# Editing an antibody against nucleoid-associated protein BN3662_00519

The surface this antibody covers is a patch of strands, edged by acidic loops and parts of nearby helices. It belongs to nucleoid-associated protein BN3662_00519 from Eubacteriales, and the binder is an Fv made of VH and VL chains.

Target sequence: MNIAQLMKQANQMQKKLNKVQNAFNEKVFDFVSDDGNIQGQMKGNMEIVKLAIDEALLTAENKTKLEDLLVETLNQKRGEIAKQKEEEIGSIAGNVSMPNLF

Starting design: VH: QVQLVESGGGLVKPGGSLRLSCAASGFTFSHTWMNWVRQAPGKGLEWVGRIKDKKNSYTTDHAAPVKGRFAISRDDSENTLYLQMNSLKTEDTAVYYCTTAKKNLFNDGIWWLGVWGQGTMVTVSS VL: DIQMTQSPSSLSASVGDRVTITCRAGQSIDINLNWYQQKPGKAPKLLIYAADRLKSGVPSRFSGSGSGTDFTLTISSLQREDFATYYCQQGYGLYSFGGGTKVEIK

In silico complex, binder last:
Amino acid sequence: MNIAQLMKQANQMQKKLNKVQNAFNEKVFDFVSDDGNIQGQMKGNMEIVKLAIDEALLTAENKTKLEDLLVETLNQKRGEIAKQKEEEIGSIAGNVSMPNLF
Amino acid sequence: QVQLVESGGGLVKPGGSLRLSCAASGFTFSHTWMNWVRQAPGKGLEWVGRIKDKKNSYTTDHAAPVKGRFAISRDDSENTLYLQMNSLKTEDTAVYYCTTAKKNLFNDGIWWLGVWGQGTMVTVSS
Amino acid sequence: DIQMTQSPSSLSASVGDRVTITCRAGQSIDINLNWYQQKPGKAPKLLIYAADRLKSGVPSRFSGSGSGTDFTLTISSLQREDFATYYCQQGYGLYSFGGGTKVEIK
């Protein structure tokens, strides 16, 4: 296999990976806090596109609880999405032969 | 962190009465609609009834087989749900679960049973 | 009371199999259909709400579909931990459950 053929294969693989990444980045995932009072949607690129907070949490007494639940819920969902993205990209790499140029 | 713990189950004779309790923690109990669900040994899940929050006047609904015999109540100051069971029958033998009802905040009318307790066993037998 | 008919009542499958469970409502419930998983001696846990929305923490091999009266839960590649009983539940009226589907190891 010559250099030109290796570069063509690498370009084809990169195009496939870009399509998979772009499709994943547009996926929408729901999140719900443990108590159900914080709900929303996050995209595969980690953009938060919806957020709602139940009135039950909108009191001065619940300020710290609300803050803690937001941090926990958002970070848990970011972690889940990141893991799923790694699994889906790994599946594609496992199904495509790549030249060992590196 | 969010937890429901049922208690009060036991052995009771037909015609007897029993009161179940469900202790709630880790969430705003007073603003949460609550349910009872039961499961007879080796059988499927059966909804027993619900109680709404104070904003909805604590209204209750019951499944037909238990209507008039069972009463659901709550004490928001103690974060506790109750099921009063009267005129018990052998077909009431089951594990009784308490659950929360949660509404989708983006689509009115979509509800699910979110948090479940471990259940408490009620046996009605002579 | 809205009748929920779930089928099959039981099935045997191997790890890696695709599993399909159906649920039929006696009247239209739009998308007000939830799916729960229950392992022996444990309380049920929510898998899917609103017919096709996956609960946080539920593996992506689970999926739901349907609207109106006919609903399907699919496990694309069954895992060892997926051997359990599955219930559909309508949230449209006064709640009711399907009869359950026990998924057993072959």
């Amino acid at each position: 296999m010559n250099i030109a053929q290796l570069m063509k294969q690498a370009n084809q693989m990169q195009k496939k990976l870009n399509k998979v990444q772009n499709a994943f980045n547009e996926k929408v995932f729901d999140f719900v806090s443990d108590d159900g009072n914080i709900q929303g949607q996050m995209k595969g690129n980690m953009e938060i596109v919806k957020l709602a907070i139940d009135e039950a949490l909108l009191t001065a007494e619940n300020k710290t609880k609300l803050e803690d639940l937001l941090v926990e819920t958002l970070n848990q969902k970011r972690g889940e999405i990141a893991k799923q993205k790694e699994e889906e990209i790994g599946s594609i790499a496992g199904n495509v032969s790549m030249p060992n140029l590196f | 962190q969010v937890q429901l713990v049922e208690s009060g189950g036991g052995l009771v004779k037909p015609g007897g009465s029993l009161r179940l309790s469900c202790a709630a923690s880790g969430f705003t109990f007073s603003h949460t609609w609550m349910n009872w669900v039961r499961q007879a040994p080796g059988k499927g899940l059966e909804w027993v009834g619900r109680i709404k929050d104070k904003k909805n006047s604590y209204t209750t609904d019951h499944a037909a087989p238990v209507k008039g015999r069972f009463a659901i109540s709550r004490d928001d100051s103690e974060n506790t749900l109750y099921l009063q069971m009267n005129s018990l029958k052998t077909e009431d033998t089951a594990v009784y679960y308490c659950t929360t009802a949660k509404k989708n905040l983006f689509n009115d009318g979509i509800w699910w049973l979110g948090v479940w307790g471990q259940g408490t066993m009620v046996t009605v037998s002579s | 009371d809205i009748q929920m008919t779930q089928s099959p009542s039981s099935l045997s499958a191997s790890v890696g199999d695709r599993v399909t469970i159906t649920c039929r409502a006696g009247q239209s419930i739009d998308i007000n259909l939830n799916w729960y998983q229950q392992k022996p001696g444990k309380a049920p846990k929510l898998l899917i709400y609103a017919a096709d929305r996956l609960k946080s923490g539920v593996p992506s091999r689970f999926s739901g579909s349907g609207s109106g009266t006919d609903f399907t839960l699919t496990i694309s590649s069954l895992q060892r931990e997926d051997f359990a009983t599955y219930y559909c539940q309508q949230g449209y009226g006064l709640y009711s459950f399907g009869g359950g589907t026990k998924v057993e190891i072959k």

Every structure and binding verdict here is computed rather than measured. Numbering runs sequentially along each chain. Binder residues carry VH or VL, and residues without a chain label are the target's. Each mutant is built on, and compared with, the best design so far: the working design.

## VL Ser56Asp

Is binding tighter, looser or the same with VL Ser56Asp? The same, the prediction says. The serine only grazes the target, while aspartate rests on Phe31, hydrogen-bonds to the Val32 backbone and forms a salt bridge with Lys77. Repulsion from nearby Glu80 and a lost bond between VL Tyr49 and Asp30 may cancel those gains.

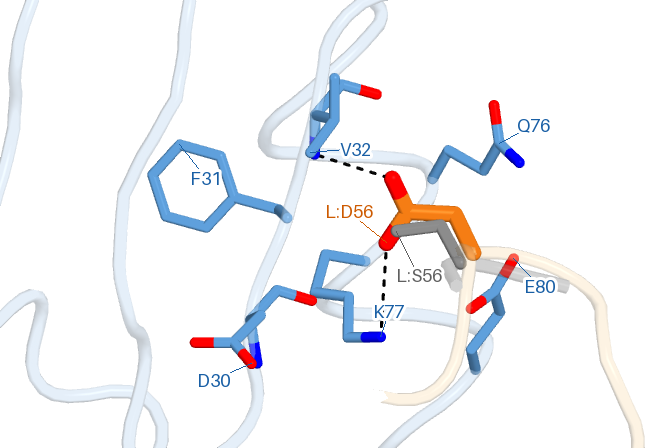
VL Ser56Asp near Phe31, Val32, Lys77 and Glu80, with the old side chain gray, the new one orange and target residues blue. Here and below, any dashes link polar atoms that lie close in one sampled model; the text goes by what most predictions agree on, which may be fewer bonds.

## VH Phe106Asp + VL Tyr49Arg

How would the binder fare with VH Phe106Asp + VL Tyr49Arg? Far worse, by prediction. The phenylalanine lies across Gln39, Gly40, Lys50, Leu51 and Ala52, whereas aspartate reaches only Lys50, through a salt bridge. The VL arginine turns a hydrogen bond with Asp30 into another salt bridge. Charge pairs seem a poor trade for broad packing, though either edit could contribute.

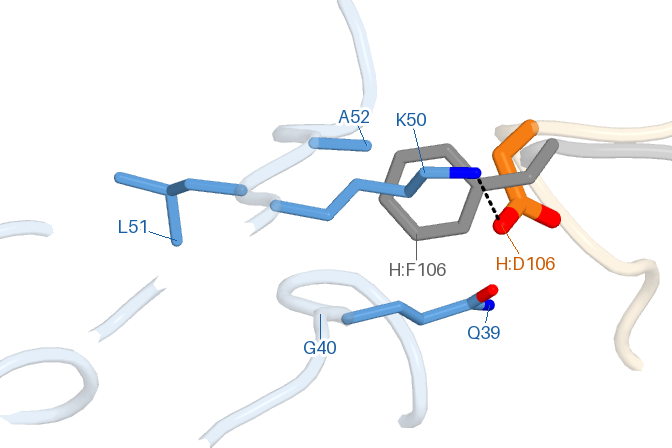
VH Phe106Asp beside Gln39, Gly40, Lys50, Leu51 and Ala52.

## VL Arg53Tyr

Does VL Arg53Tyr raise binding? It doesn't; predicted binding falls. Arginine forms a salt bridge with Asp30, while tyrosine merely leans against it, probably leaving the carboxylate less well satisfied.

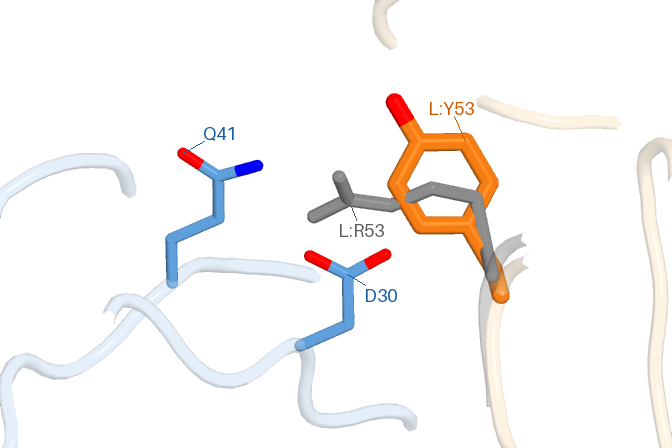
VL Arg53Tyr near Asp30 and Gln41.

## VH Phe106Met

Does VH Phe106Met make a weaker binder? Yes, it is modelled as weaker. Methionine keeps Gln39, Gly40 and Lys50 and adds Gln41, but lets go of Leu51 and Ala52. A flexible chain apparently covers these strands less well than a flat ring.

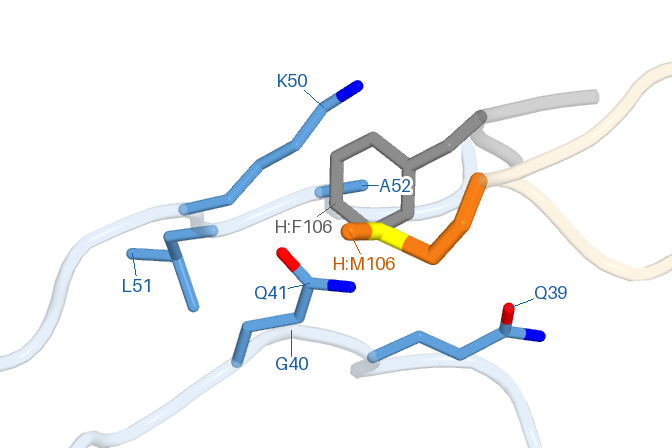
VH Phe106Met beside Gln39, Gly40, Gln41, Lys50, Leu51 and Ala52.

## VH Asn104Val

Does VH Asn104Val loosen the hold? Yes, the predicted hold is reduced. Both side chains just brush Gln39, so direct contacts don't explain it. The loop may shift, since VH Phe106 loses Leu51 and VL Tyr49 loses its bond to Asp30.

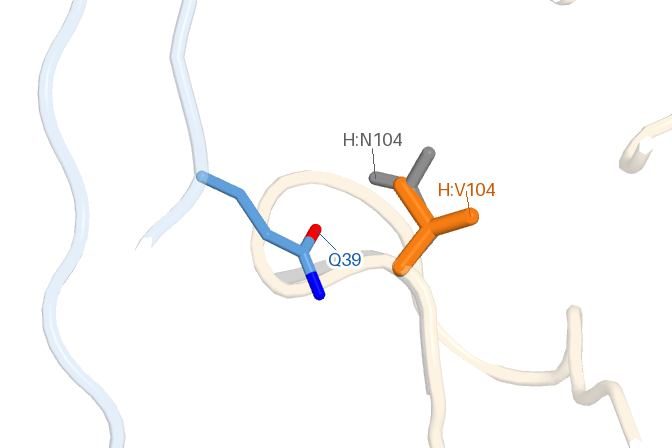
VH Asn104Val near Gln39.

## VH Val115Lys

Does the binder do better with VH Val115Lys? Yes, binding is predicted to improve. Valine hardly reaches Asp34, but the longer, positive lysine lies against it and forms a salt bridge, a natural match for this acidic loop. VH Val2 also gains a backbone hydrogen bond to Asp34. The edit joins the working design.

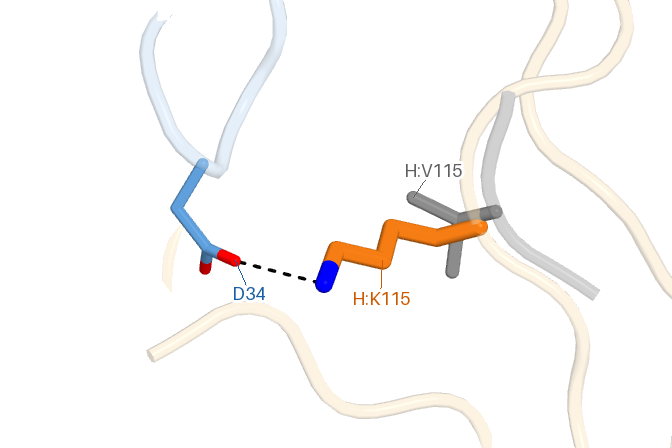
VH Val115Lys near Asp34.

## VH Phe106Asn

What is the verdict on VH Phe106Asn? Far looser, in the model. Of the ring's broad footprint, the small, polar asparagine retains only Lys50, presumably leaving the strands poorly covered. VH Val2 also slips off Asp34.

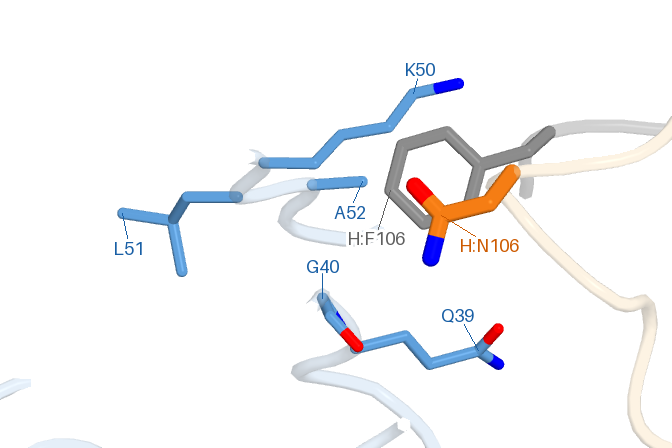
VH Phe106Asn beside Gln39, Gly40, Lys50, Leu51 and Ala52.

## VH Asn104Lys + VL Ser56Arg

How would VH Asn104Lys + VL Ser56Arg compare with the working design? It is predicted to do worse. Both positions go from glancing contact to salt bridges, lysine with Asp30 and arginine with Glu72. Meanwhile VH Val2 loses Asp34 and VH Phe106 loses Leu51, so the new pairs may come at the cost of the existing fit. Neither edit can be singled out.

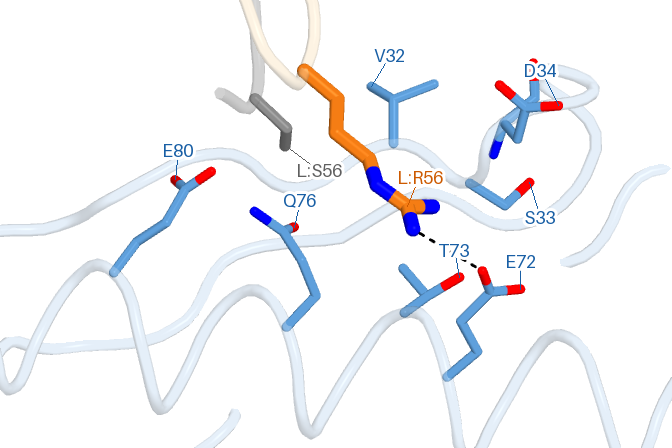
VL Ser56Arg near Glu72, Gln76 and Glu80.

## VL Tyr49Trp

Does VL Tyr49Trp strengthen binding? It doesn't; computed binding is flat. This framework tyrosine hydrogen-bonds to Asp30, and tryptophan presses against it instead. Either aromatic seems acceptable, and tyrosine stays.

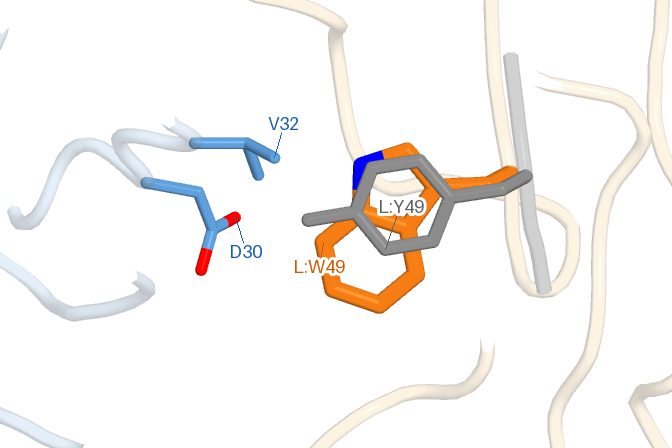
VL Tyr49Trp near Asp30 and Val32.

## VH Lys102Glu

Is the binder weaker with VH Lys102Glu? No, it is predicted to be stronger. Glutamate gives up lysine's hydrogen bonds to Asn37 and the Asp35 backbone, keeping only the contact with Gly36. Next door, VH Lys103 gains a salt bridge with Asp54, so the benefit may be indirect. The edit is carried forward.

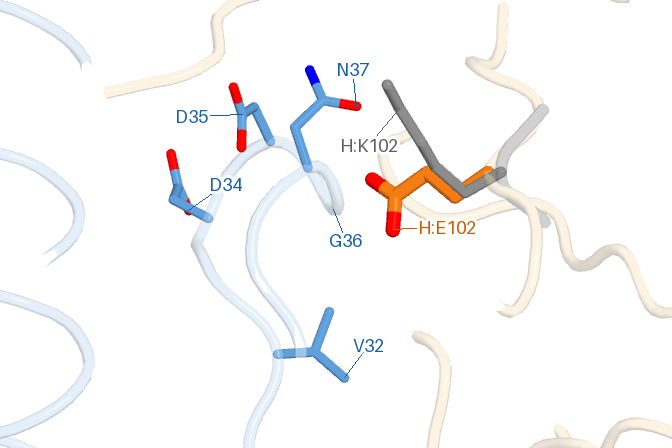
VH Lys102Glu near Asp35, Gly36 and Asn37.

## VH Leu105Phe

Does VH Leu105Phe reduce the binder's grip? Yes, the modelled grip weakens. Leucine nestles against Gln39, Ala52, Ile53 and Asp54. Phenylalanine keeps the backbone hydrogen bond to Gln39 but trades Ile53 for Asn37. Its bulk may displace its neighbors, as VH Lys103 loses Asp54 and VH Phe106 loses Leu51.

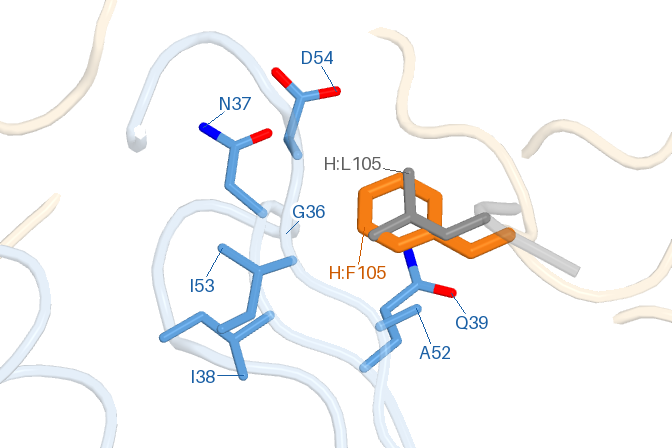
VH Leu105Phe beside Asn37, Gln39, Ala52, Ile53 and Asp54.

## VH Phe106Tyr

Is binding better with VH Phe106Tyr? No, the prediction is far worse. The model cannot place this mutant reliably, so there are no new contacts to interpret. Perhaps the added hydroxyl is hard to accommodate where the plain ring meets the strands.

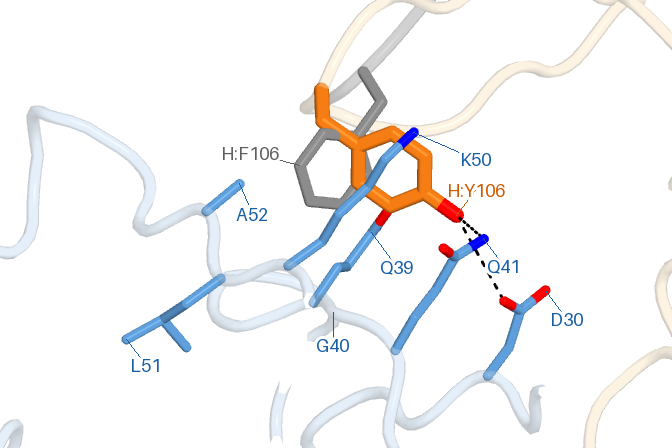
VH Phe106Tyr with Gln39, Gly40, Lys50, Leu51 and Ala52.

## VH Glu102Asp + VH Phe106Tyr

Tighter, looser or unchanged with VH Glu102Asp + VH Phe106Tyr? Far looser, as computed. Again no trustworthy binding position emerges. Tyrosine alone does the same, so shortening the acid beside Gly36 offers no rescue, and its own effect is unknown.

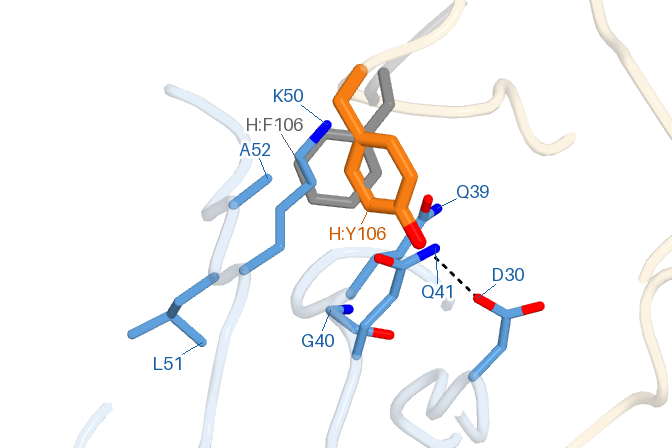
VH Phe106Tyr with Asp30, Gln39, Gln41, Lys50 and Ala52.

## VH Thr28Arg + VH Glu102Leu

How would the binder fare carrying VH Thr28Arg + VH Glu102Leu? Worse, the model expects. In CDR-H1, threonine's packing on Ala56 becomes a hydrogen bond from arginine to its backbone. Leucine touches Asp35 as well as Gly36. The salt bridges from VH Lys103 to Asp54 and VH Lys115 to Asp34 both disappear, which may explain the drop, though not which edit causes it.

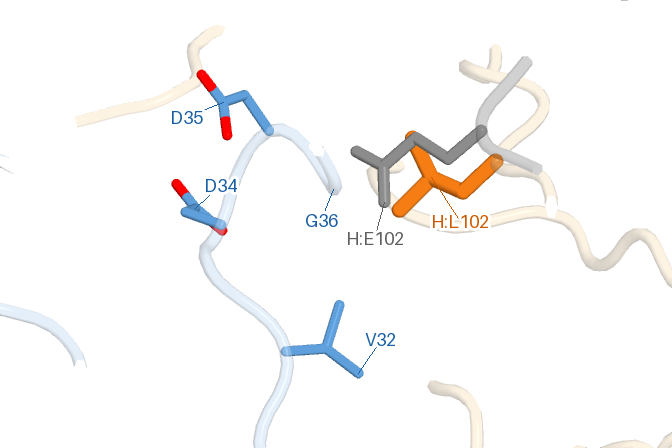
VH Glu102Leu near Asp34, Asp35 and Gly36.

## VH Thr28Ile + VH Glu102Ile

Does VH Thr28Ile + VH Glu102Ile raise binding? It does, by prediction. VH Ile28 extends beyond Ala56 to Leu57 and Lys65, while VH Ile102 keeps the Gly36 contact. VH Trp112 settles onto Val32, although VH Lys103 loses its bridge to Asp54. Wider nonpolar packing plausibly helps, but the credit belongs to the pair, and both enter the working design.

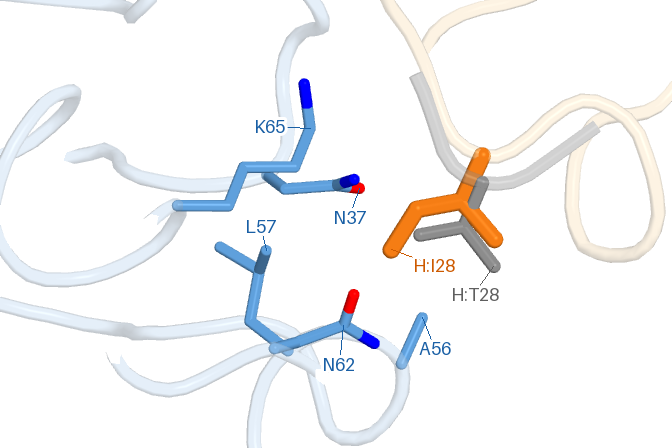
VH Thr28Ile near Ala56, Leu57 and Lys65.

## VH Phe27Arg + VH Phe106Asn

Does VH Phe27Arg + VH Phe106Asn weaken the binder? Yes, predicted binding is far weaker. Arginine rests on Asp35, which phenylalanine only skims, and VH Gly26 loses a backbone bond to Lys65. Asparagine again touches just Lys50 and, given its earlier showing alone, could account for the loss.

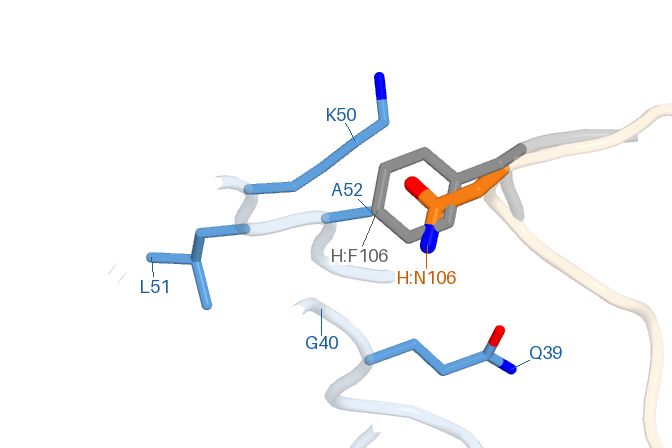
VH Phe106Asn near Gln39, Gly40, Lys50, Leu51 and Ala52.

## VH Ile102Lys

Does VH Ile102Lys lessen the hold? Yes, the computed hold is reduced. Isoleucine touches only Gly36, and the returning lysine regains its hydrogen bonds to Asp35 and Asn37. But VH Gly26 loses Lys65, VH Trp112 loses Val32 and VL Ser56 loses Lys77. Lysine's local bonds may come at the expense of the wider fit.

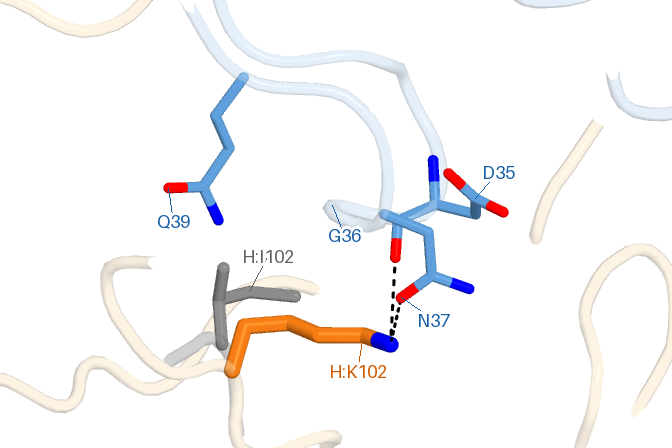
VH Ile102Lys near Asp35, Gly36 and Asn37.

## VH Lys55Asn + VL Arg53His

Does the binder bind better with VH Lys55Asn + VL Arg53His? No, it is predicted to be about the same. The VH salt bridge to Glu55 vanishes, and histidine replaces the VL salt bridge to Asp30 with a hydrogen bond and packing. Neither bridge looks essential, though the edits could offset each other. The working design stays unchanged.

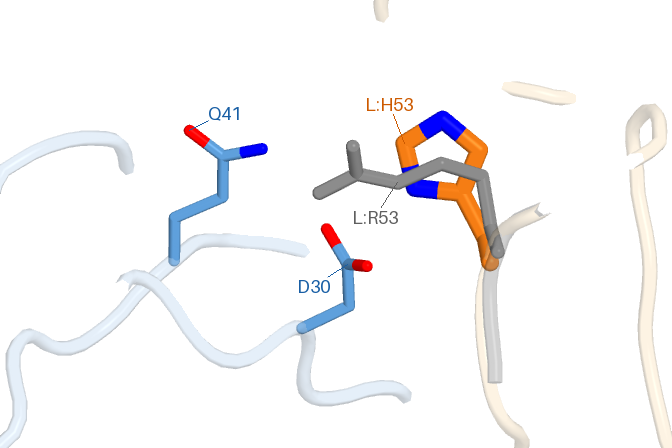
VL Arg53His near Asp30 and Gln41.

## The final design

The best design carries VH Thr28Ile + VH Lys102Ile + VH Val115Lys. It is predicted to bind far better than the start, with a confidently modelled interface.

Final sequence: VH: QVQLVESGGGLVKPGGSLRLSCAASGFIFSHTWMNWVRQAPGKGLEWVGRIKDKKNSYTTDHAAPVKGRFAISRDDSENTLYLQMNSLKTEDTAVYYCTTAIKNLFNDGIWWLGKWGQGTMVTVSS VL: DIQMTQSPSSLSASVGDRVTITCRAGQSIDINLNWYQQKPGKAPKLLIYAADRLKSGVPSRFSGSGSGTDFTLTISSLQREDFATYYCQQGYGLYSFGGGTKVEIK

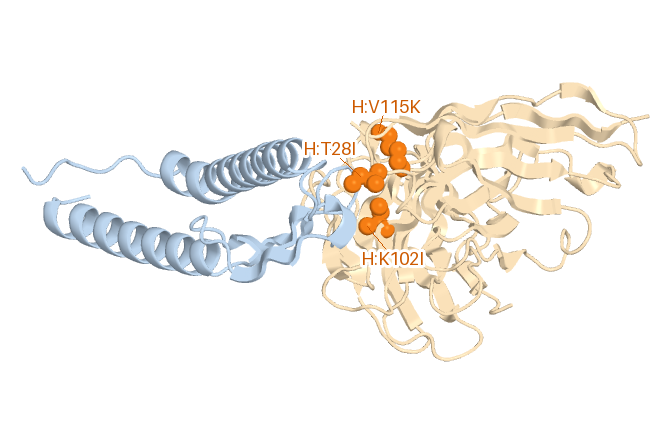
The final complex, with the target pale blue, the binder pale orange and side chains changed from the start as orange spheres.

## What this target wants

The predictions favor a snug nonpolar fit from CDR-H3 on the strands. VH Phe106 spans Gln39, Gly40 and Lys50 through Ala52, and no replacement tried matches it. Beside it, VH Leu105 bonds through its backbone to Gln39 and suits the site better than phenylalanine, while VH Asn104 is best left alone.

Around that core, they favor VH Ile28 against Ala56 and Leu57, together with VH Ile102 against Gly36. VH Lys115 helps when introduced near Asp34, although its salt bridge is not a clear feature of the final model. Asp30 seems to prefer a polar partner at VL position 53, either arginine or possibly histidine, while VL position 49 accepts tyrosine or tryptophan.

The things to avoid are polar or flexible substitutes for VH Phe106, lysine at VH position 102, and new salt bridges that cost existing packing.